Antibody Fv variants against a Nocardiaceae ester cyclase

The target was an ester cyclase from Nocardiaceae, possibly a single domain of the protein. Its site lay mostly on strands, with contributions from loops and a helical edge.

Target sequence: MPNDPKTEELVKDYVRALGSGDPEQVCSFYADNIVYEDTAVNRINYGIEDVKKFIASSVSAPGMTSVVDSCYATDEGFGIAWHRGGIHDHDLLGLPATGRFFTVPGASIARVKNGKIVRIRDFWNNLDLMKQLGVGIK

Starting Fv: VH: EVQLVQSGAEVKKPGSSVKVSCKASGGSISNILISWVRQAPGQGLEWMGAIFPAGSTTNYAQKFQGRVTITADESTSTAYMELSSLRSEDTAVYYCARLYTSRRSKGYWGQGTLVTVSS VL: NFMLTQPHSVSESPGKTVTISCTRSSGSIRFSGLQWYQQRPGSAPTTVIYEYDKRPSGVPDRFSGSIDSSSNSASLTISGLKTEDEADYYCQSADFPKELYIFGGGTKLTVL

Co-folded model of the target and the binder:
């Protein structure tokens, strides 16, 4: 079944924004009533103002490479598998920079309405990240 | 804008060591991965190793393991690369660099330091 | 450990378009970061593309980058070639698990 072209284009632009290091660019893809859940850090953010704070303070992992591995898109939303990574040279999830390289696979499932993401859930392995950074797990 | 300024050219005898400095101006090097890259005459770029000064984390290319030592002094914003047991094939221009990465860090290169190893 | 393989040389006439390839021998090219550097004779390299397809400020938009996951390769494309584009071009990626940077062998671009 082919992807919905409009939603697939949205995914492409959104993932480029995730890699931009600019939280405002990322947040421009969200509806005002966005519900953003990051399951790996057990956080749910309600509404654009909460999401802006979350993205600006910790999750926007500025400058990380974000690459779509698989995309399934309908006119109602999308599911993607991705990889994210880079060098840990900024505070990340409260961890001081380690200089370690990392790459983590993950997935996102999102609902789209009126060209905006209204709900998104991220799935990735926080334990995998901590192991790669050498923090709290050996 | 941060600039990387390297020490001057050197002429060395085989078997000796060379230590090249790389000073950052306009900013701290503490949270910058500083790489060392060399280029022999007419040849390509060859990554030697890097240091992340804040964690004192170093990584070396296997080819140079045991001969290269990379250090940093955060108080002077200076990184150093020392290559020992020099041979004539170590004649090259040695660069320090902050390489562009997925982090969107601005990449910048030092001007290069020619090291000539000759009898 | 992987290698990045580039053609040794490419040439093309002013005004035309050239594409320089960079093929990764193992592991996916999609996620290790990929940069392109230009080096003119006697000068240090400068970045023309970072993160696969992004241009630093001051790099003309006739420089573009892309990747092809099926061939595990990246490409630097220079359109509207100018004689000043004659230089050596290097791709660079990372081996994240080993925390190393790897350069391609370099491509000499000649503008005839």
């Amino acid at each position: 079944m082919p992807n919905d072209p409009k939603t697939e284009e949205l995914v492409k632009d959104y993932v480029r924004a995730l890699g931009s290091g600019d939280p405002e660019q990322v947040c421009s893809f969200y509806a005002d009533n966005i519900v953003y859940e990051d399951t790996a850090v057990n956080r749910i953010n309600y509404g654009i103002e909460d999401v802006k704070k979350f993205i600006a303070s910790s999750v926007s992992a500025p400058g990380m490479t974000s690459v779509v591995d698989s995309c399934y898109a309908t006119d109602e939303g999308f599911g993607i598998a991705w990889h994210r990574g880079g060098i840990h040279d900024h505070d990340l999830l409260g961890l001081p920079a380690t200089g370690r390289f990392f790459t983590v696979p993950g997935a996102s499932i999102a609902r789209v309405k009126n060209g905006k993401i209204v709900r998104i859930r991220d799935f990735w392995n926080n334990l995998d990240l901590m192991k790669q950074l050498g923090v709290g797990i050996k | 804008e941060v600039q990387l300024v390297q020490s001057g050219a050197e002429v060395k005898k085989p078997g000796s060591s060379v230590k090249v400095s790389c000073k950052a101006s306009g900013g701290s090097i503490s949270n910058i991965l500083i790489s060392w890259v060399r280029q022999a005459p007419g040849q390509g770029l060859e990554w030697m190793g890097a240091i992340f000064p804040a964690g004192s984390t170093t990584n070396y290319a296997q080819k140079f393991q045991g001969r290269v030592t990379i250090t940093a002094d955060e108080s002077t914003s200076t990184a150093y690369m020392e290559l020992s047991s020099l041979r004539s094939e170590d004649t090259a221009v040695y660069y320090c660099a902050r390489l562009y990465t997925s982090r969107r860090s601005k990449g910048y290169w030092g001007q290069g330091t020619l090291v000539t190893v000759s009898s | 450990n992987f290698m990045l393989t580039q053609p040794h040389s490419v040439s093309e006439s002013p005004g035309k378009t050239v594409t320089i390839s960079c093929t990764r021998s193992s592991g996916s090219i999609r996620f290790s970061g990929l940069q392109w550097y230009q080096q003119r004779p006697g000068s240090a390299p400068t970045t023309v593309i970072y993160e696969y397809d992004k241009r630093p400020s001051g790099v003309p938009d006739r420089f573009s980058g892309s990747i092809d996951s099926s061939s595990n390769s990246a490409s630097l494309t220079i359109s509207g070639l100018k004689t000043e584009d004659e230089a050596d071009y290097y791709c660079q990626s990372a081996d994240f698990p080993k925390e190393l940077y790897i350069f391609g062998g370099g491509t000499k671009l000649t503008v005839l």

Numbering is sequential along each chain shown. H: and L: mark heavy- and light-chain residues, and unprefixed residues belong to the target. The site included strand residues Thr65, Val67 to Asp69, His83, Gly85 to His88 and Gly99 to Thr103, loop residues Asp89, Ala97 and Thr98, and helical Arg16, Gly19 and Ser20.

Binding was never measured; all structures and outcomes here were computed predictions. Each design was built on and compared with the best so far, called the working design.

Design 1. H:p.Leu33Asn/L:p.Glu99Asp scored below the starting Fv. In CDR-H1, H:Leu33 had rested against Ile87 and Phe101. In CDR-L3, L:Glu99 had formed a salt bridge with Arg100 and a hydrogen bond to the Phe101 backbone. The variant could not be placed reliably. Asparagine may have suited the hydrophobic patch poorly, and aspartate may have lacked reach, but the two effects were not separated.

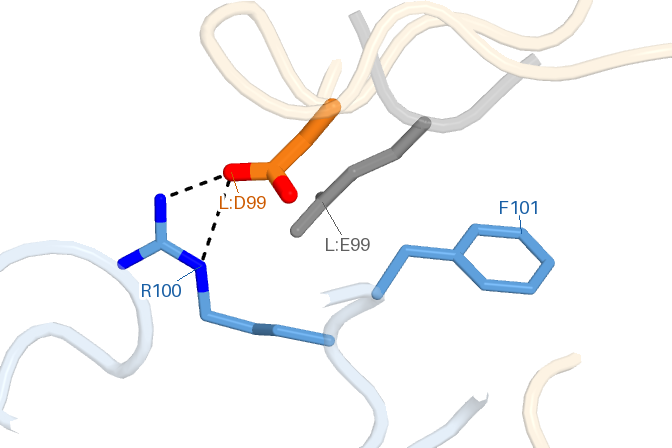
L:p.Glu99Asp beside Arg100 and Phe101, with the old side chain gray, the new one orange and target residues blue. Only one of the repeated predictions is pictured each time, with dashes for its possible hydrogen bonds; the text counts only contacts that most of the models share.

Design 2. H:p.Phe52Met/L:p.Phe96Ile also scored below the working design. H:Phe52, in CDR-H2, had lain across Asp89, Ala97, Thr98 and Gly99, while L:Phe96, in CDR-L3, had covered Gly86 and Phe101 to Thr103. No dependable arrangement emerged for the variant. Both replacements were hydrophobic, suggesting that a flat ring mattered at one or both positions.

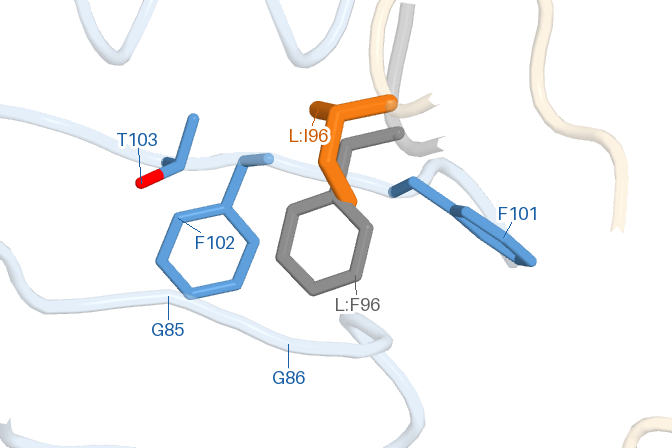
L:p.Phe96Ile among Gly85, Gly86 and Phe101 to Thr103.

Design 3. With H:p.Phe52Thr/L:p.Asp53Glu, the Fv scored far below the working design. Its placement on the target was uncertain. L:Asp53, in CDR-L2, had only grazed Arg16, and glutamate preserved its charge. Removing the H:Phe52 ring from Asp89 and Ala97 to Gly99 seemed the likelier cause, though this pair alone could not establish it.

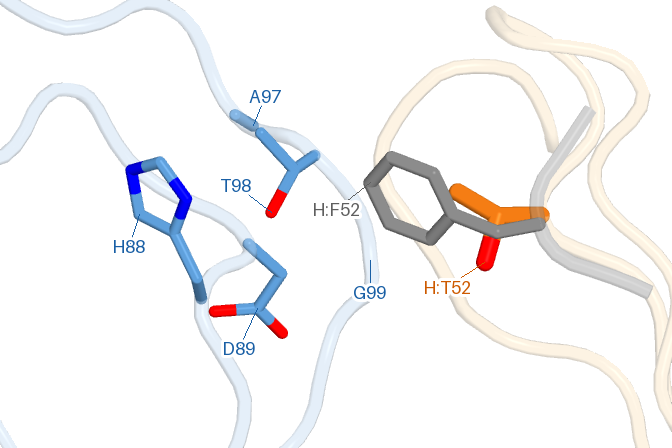
H:p.Phe52Thr overlaid on the earlier pose, near His88, Asp89 and Ala97 to Gly99.

Design 4. H:p.Arg104Thr scored about level with the working design and was not kept. The CDR-H3 arginine had leaned on Ser20 and hydrogen-bonded to its backbone, whereas threonine made no lasting contact. Packing of H:Leu33 against Ile87 and of L:Glu99 against Arg100 also lapsed. These contacts apparently contributed little.

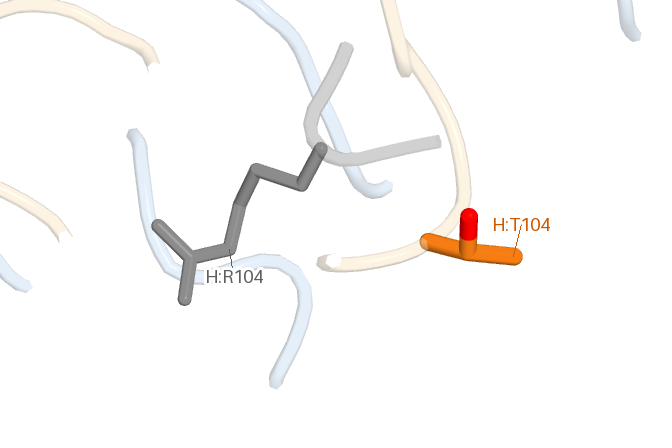
H:p.Arg104Thr with the old binder overlaid on the new pose and no target residue close enough to draw.

Design 5. L:p.Phe96Trp made no appreciable difference, so phenylalanine stayed. The larger ring retained Gly86 and Phe101 and reached Gly85, but left Phe102 and Thr103. Elsewhere, H:Arg104 lost its hydrogen bond to Ser20. Glycines leave a strand's backbone exposed, and either aromatic face could plausibly lie against it.

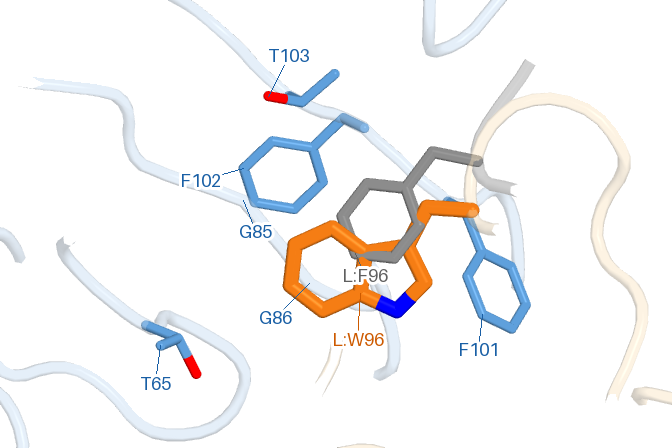
L:p.Phe96Trp with Thr65, Gly85, Gly86 and Phe101 to Thr103.

Design 6. L:p.Tyr101Arg scored far below the working design. This CDR-L3 tyrosine had packed against the target's Phe101, and the variant gave no trustworthy complex. A flexible, charged side chain was probably a poor replacement for a ring at this hydrophobic contact.

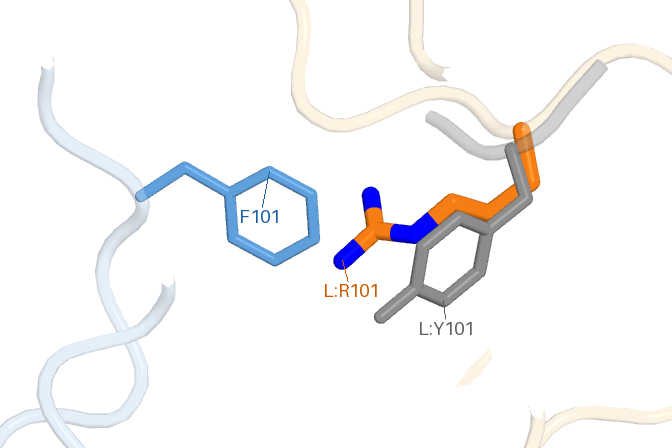
L:p.Tyr101Arg overlaid on the earlier pose, beside the target's Phe101.

Design 7. L:p.Tyr101Phe scored above the starting Fv and became the working design. The ring still met the target's Phe101, while the hydrogen bond from H:Arg104 to Ser20 disappeared. These contacts did not explain the gain. One possibility is that removing the hydroxyl avoided the cost of burying a polar group.

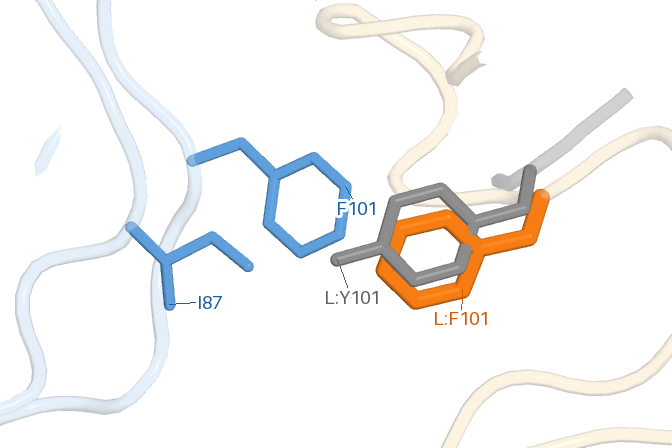
L:p.Tyr101Phe next to the target's Ile87 and Phe101.

Design 8. H:p.Phe52Ile/L:p.Ala94Val fell far below the new working design. H:Phe52 had covered Asp89 and Ala97 to Gly99, and L:Ala94, in CDR-L3, had sat against Phe101. The new contacts could not be assigned with confidence. Branched isoleucine may have fitted the ring's place badly, and valine may have crowded Phe101, but neither was tested alone.

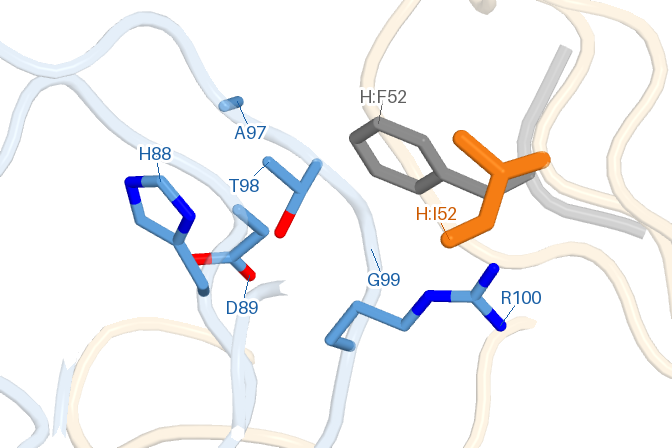
H:p.Phe52Ile overlaid on the earlier pose, with His88, Asp89 and Ala97 to Arg100.

Design 9. L:p.Arg30Thr scored roughly on a par with the working design and was set aside. The CDR-L1 arginine had touched Val67, hydrogen-bonded to the Val68 backbone and formed a salt bridge with Asp69. Threonine instead showed a backbone hydrogen bond to His83, and neighboring L:Phe31 lost contact with Asp69. The salt bridge therefore appeared dispensable.

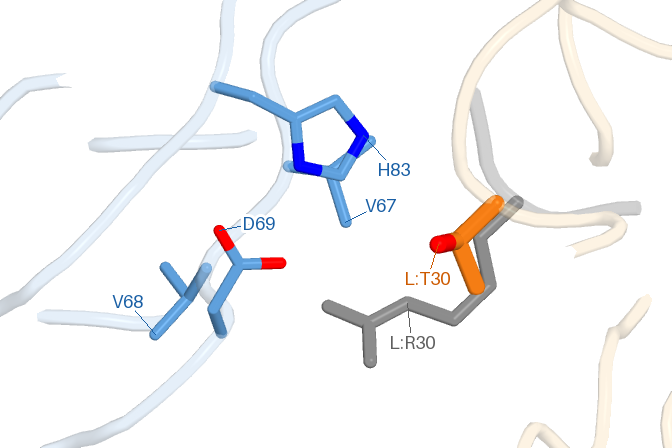
L:p.Arg30Thr near Val67, Val68, Asp69 and His83.

Design 10. H:p.Arg103Ala/L:p.Phe31Asp scored above the working design, and both substitutions were carried forward. H:Arg103, in CDR-H3, had packed against Ser20 and bonded to its backbone; alanine merely brushed it. L:Phe31 had covered Val67, Asp69 and His83; aspartate only skimmed Thr65 and His83. Meanwhile, L:Phe96 gained Gly85 and L:Phe101 gained Ile87, although L:Ala94 lost the target's Phe101. Trimming bulky side chains may have let the CDR-L3 rings settle closer, but neither substitution could be credited individually.

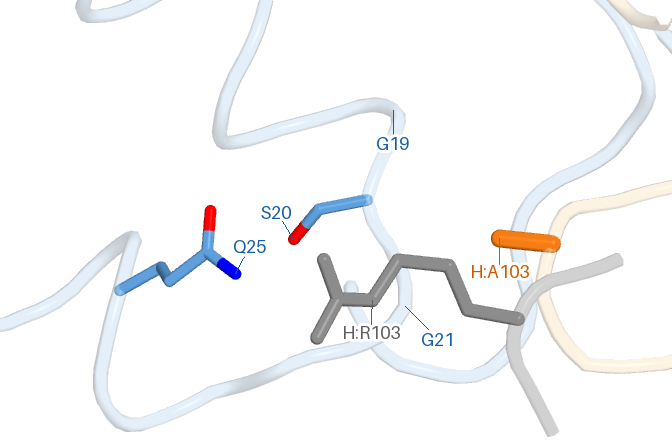
H:p.Arg103Ala beside Gly19, Ser20, Gly21 and Gln25.

Design 11. H:p.Phe52Thr, now alone, scored far below the working design. The ring that had covered Asp89 and Ala97 to Gly99 was gone, and no reliable placement remained. This substitution was thus sufficient for a large loss, supporting the reading of design 3. Threonine was probably too small to span that surface.

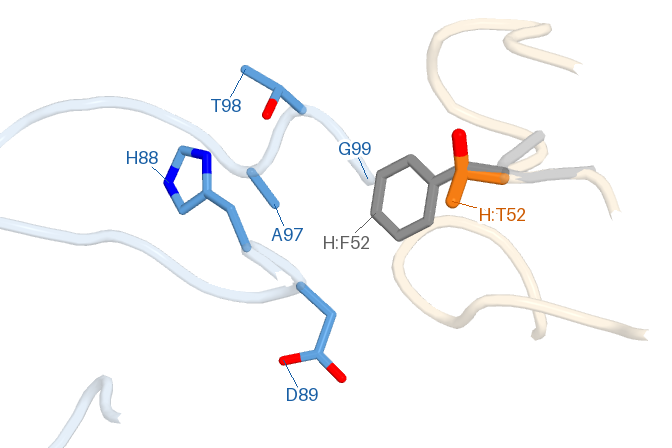
H:p.Phe52Thr superimposed on the earlier pose, with His88, Asp89 and Ala97 to Gly99.

Design 12. L:p.Lys54Gln came out about even with the working design and was not adopted. The CDR-L2 lysine had made only glancing contact with Gly19, and glutamine found no stable partner. The charge seemed to matter little in this background.

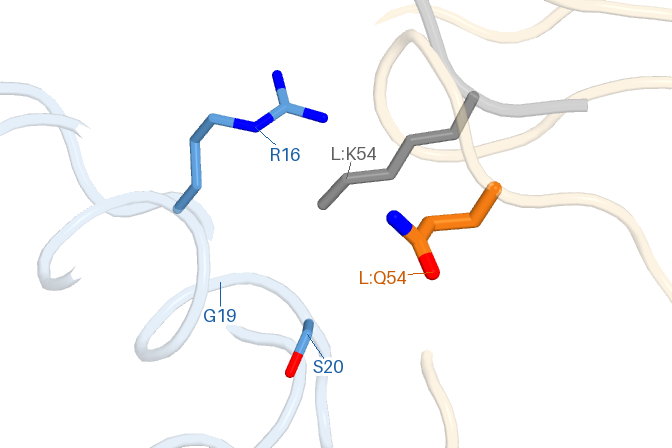
L:p.Lys54Gln near Arg16, Gly19 and Ser20.

Design 13. L:p.Gly33Pro scored above the working design and replaced it. The CDR-L1 glycine had scarcely reached Thr65, whereas proline packed against it. H:Tyr100 gained a hydrogen bond to Thr65 and contact with Gly86, and H:Ala103 settled onto Ser20. In exchange, H:Leu33 and L:Phe101 left Ile87, and L:Phe96 left Gly85. Proline may have filled a gap while stiffening the loop in a useful shape.

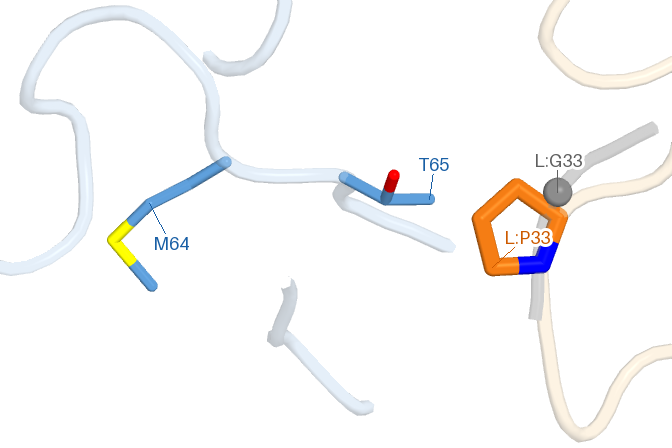
L:p.Gly33Pro beside Met64 and Thr65.

Design 14. H:p.Phe52Leu scored far below the working design. Leucine kept Ala97 to Gly99 but lost Asp89. H:Thr57 gained a hydrogen bond to the Thr98 backbone and H:Thr101 met Ile87, yet H:Tyr100 lost Thr65, Gly86 and Ile87. The phenylalanine ring may therefore have helped seat the heavy chain beyond its own patch.

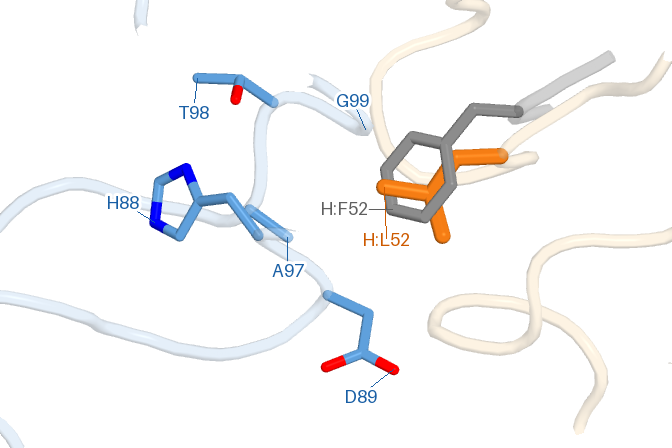
H:p.Phe52Leu with His88, Asp89 and Ala97 to Gly99.

Design 15. H:p.Tyr100Leu/L:p.Lys54Gln placed below the working design. In CDR-H3, leucine retained Ile87 but lost the tyrosine's Gly86 contact and Thr65 hydrogen bond. L:Glu51 also lost its bond to Thr65. Design 12 pointed toward the tyrosine substitution as the cause. However, L:Lys54 had since come to rest on Arg16, a contact glutamine lacked, so either could have contributed.

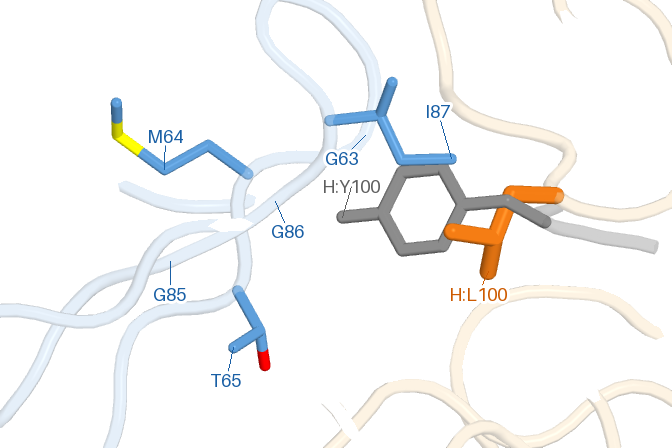
H:p.Tyr100Leu among Gly63 to Thr65 and Gly85 to Ile87.

Design 16. With L:p.Phe96Ser, the Fv scored far below the working design. Serine still touched Phe101 but gave up Gly86, Phe102 and Thr103, and renewed contact between H:Leu33 and Ile87 did not compensate. Since tryptophan had been tolerated, this position appeared to need a broad aromatic surface.

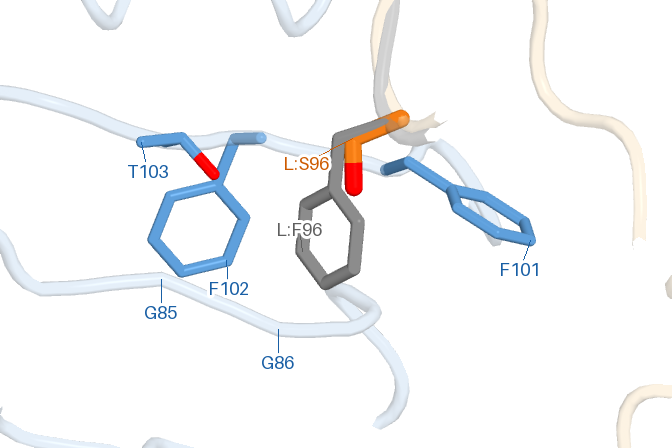
L:p.Phe96Ser beside Gly85, Gly86 and Phe101 to Thr103.

Design 13 was the best overall, carrying H:p.Arg103Ala/L:p.Phe31Asp/L:p.Gly33Pro/L:p.Tyr101Phe. It scored far above the starting Fv, and its interface was predicted with confidence.

Final Fv: VH: EVQLVQSGAEVKKPGSSVKVSCKASGGSISNILISWVRQAPGQGLEWMGAIFPAGSTTNYAQKFQGRVTITADESTSTAYMELSSLRSEDTAVYYCARLYTSARSKGYWGQGTLVTVSS VL: NFMLTQPHSVSESPGKTVTISCTRSSGSIRDSPLQWYQQRPGSAPTTVIYEYDKRPSGVPDRFSGSIDSSSNSASLTISGLKTEDEADYYCQSADFPKELFIFGGGTKLTVL

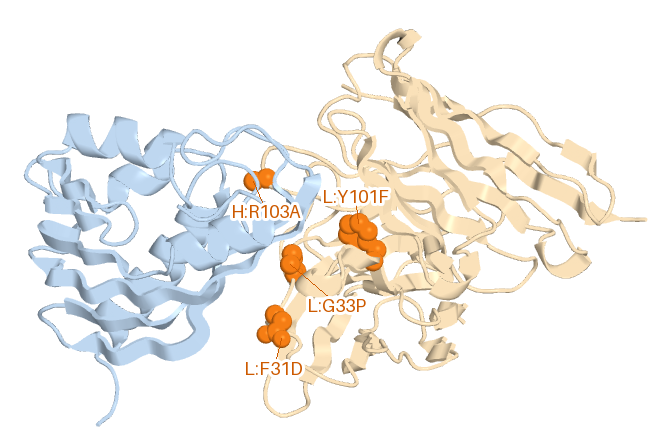
The whole final complex, with the target pale blue, the binder pale orange and side chains differing from the start as orange spheres.

The predictions favored an interface carried by aromatic rings: H:Phe52 over Asp89 and Ala97 to Gly99, phenylalanine or tryptophan at L:96 over Gly86 and Phe101, and phenylalanine in preference to tyrosine at L:101. Around Thr65, they favored L:Pro33 and probably H:Tyr100, whose hydrogen bond was accompanied by one from L:Glu51. H:Leu33, L:Ala94 and L:Glu99 surrounded the target's Phe101, with the glutamate also pairing with Arg100, although these were varied only in pairs. The smaller H:Ala103 and L:Asp31 were likewise supported only together.

The predictions argued against threonine or leucine at H:52, serine at L:96 and arginine at L:101. Methionine or isoleucine at H:52 and isoleucine at L:96 appeared only in lower-scoring pairs. Positive charges at H:104, L:30 and L:54 were dispensable when removed singly, while the final salt bridges from H:Arg98 to Asp89 and L:Asp53 to Arg16 were not tested in isolation. Above all, the predictions favored keeping flat rings against this site's strands and adjoining loop.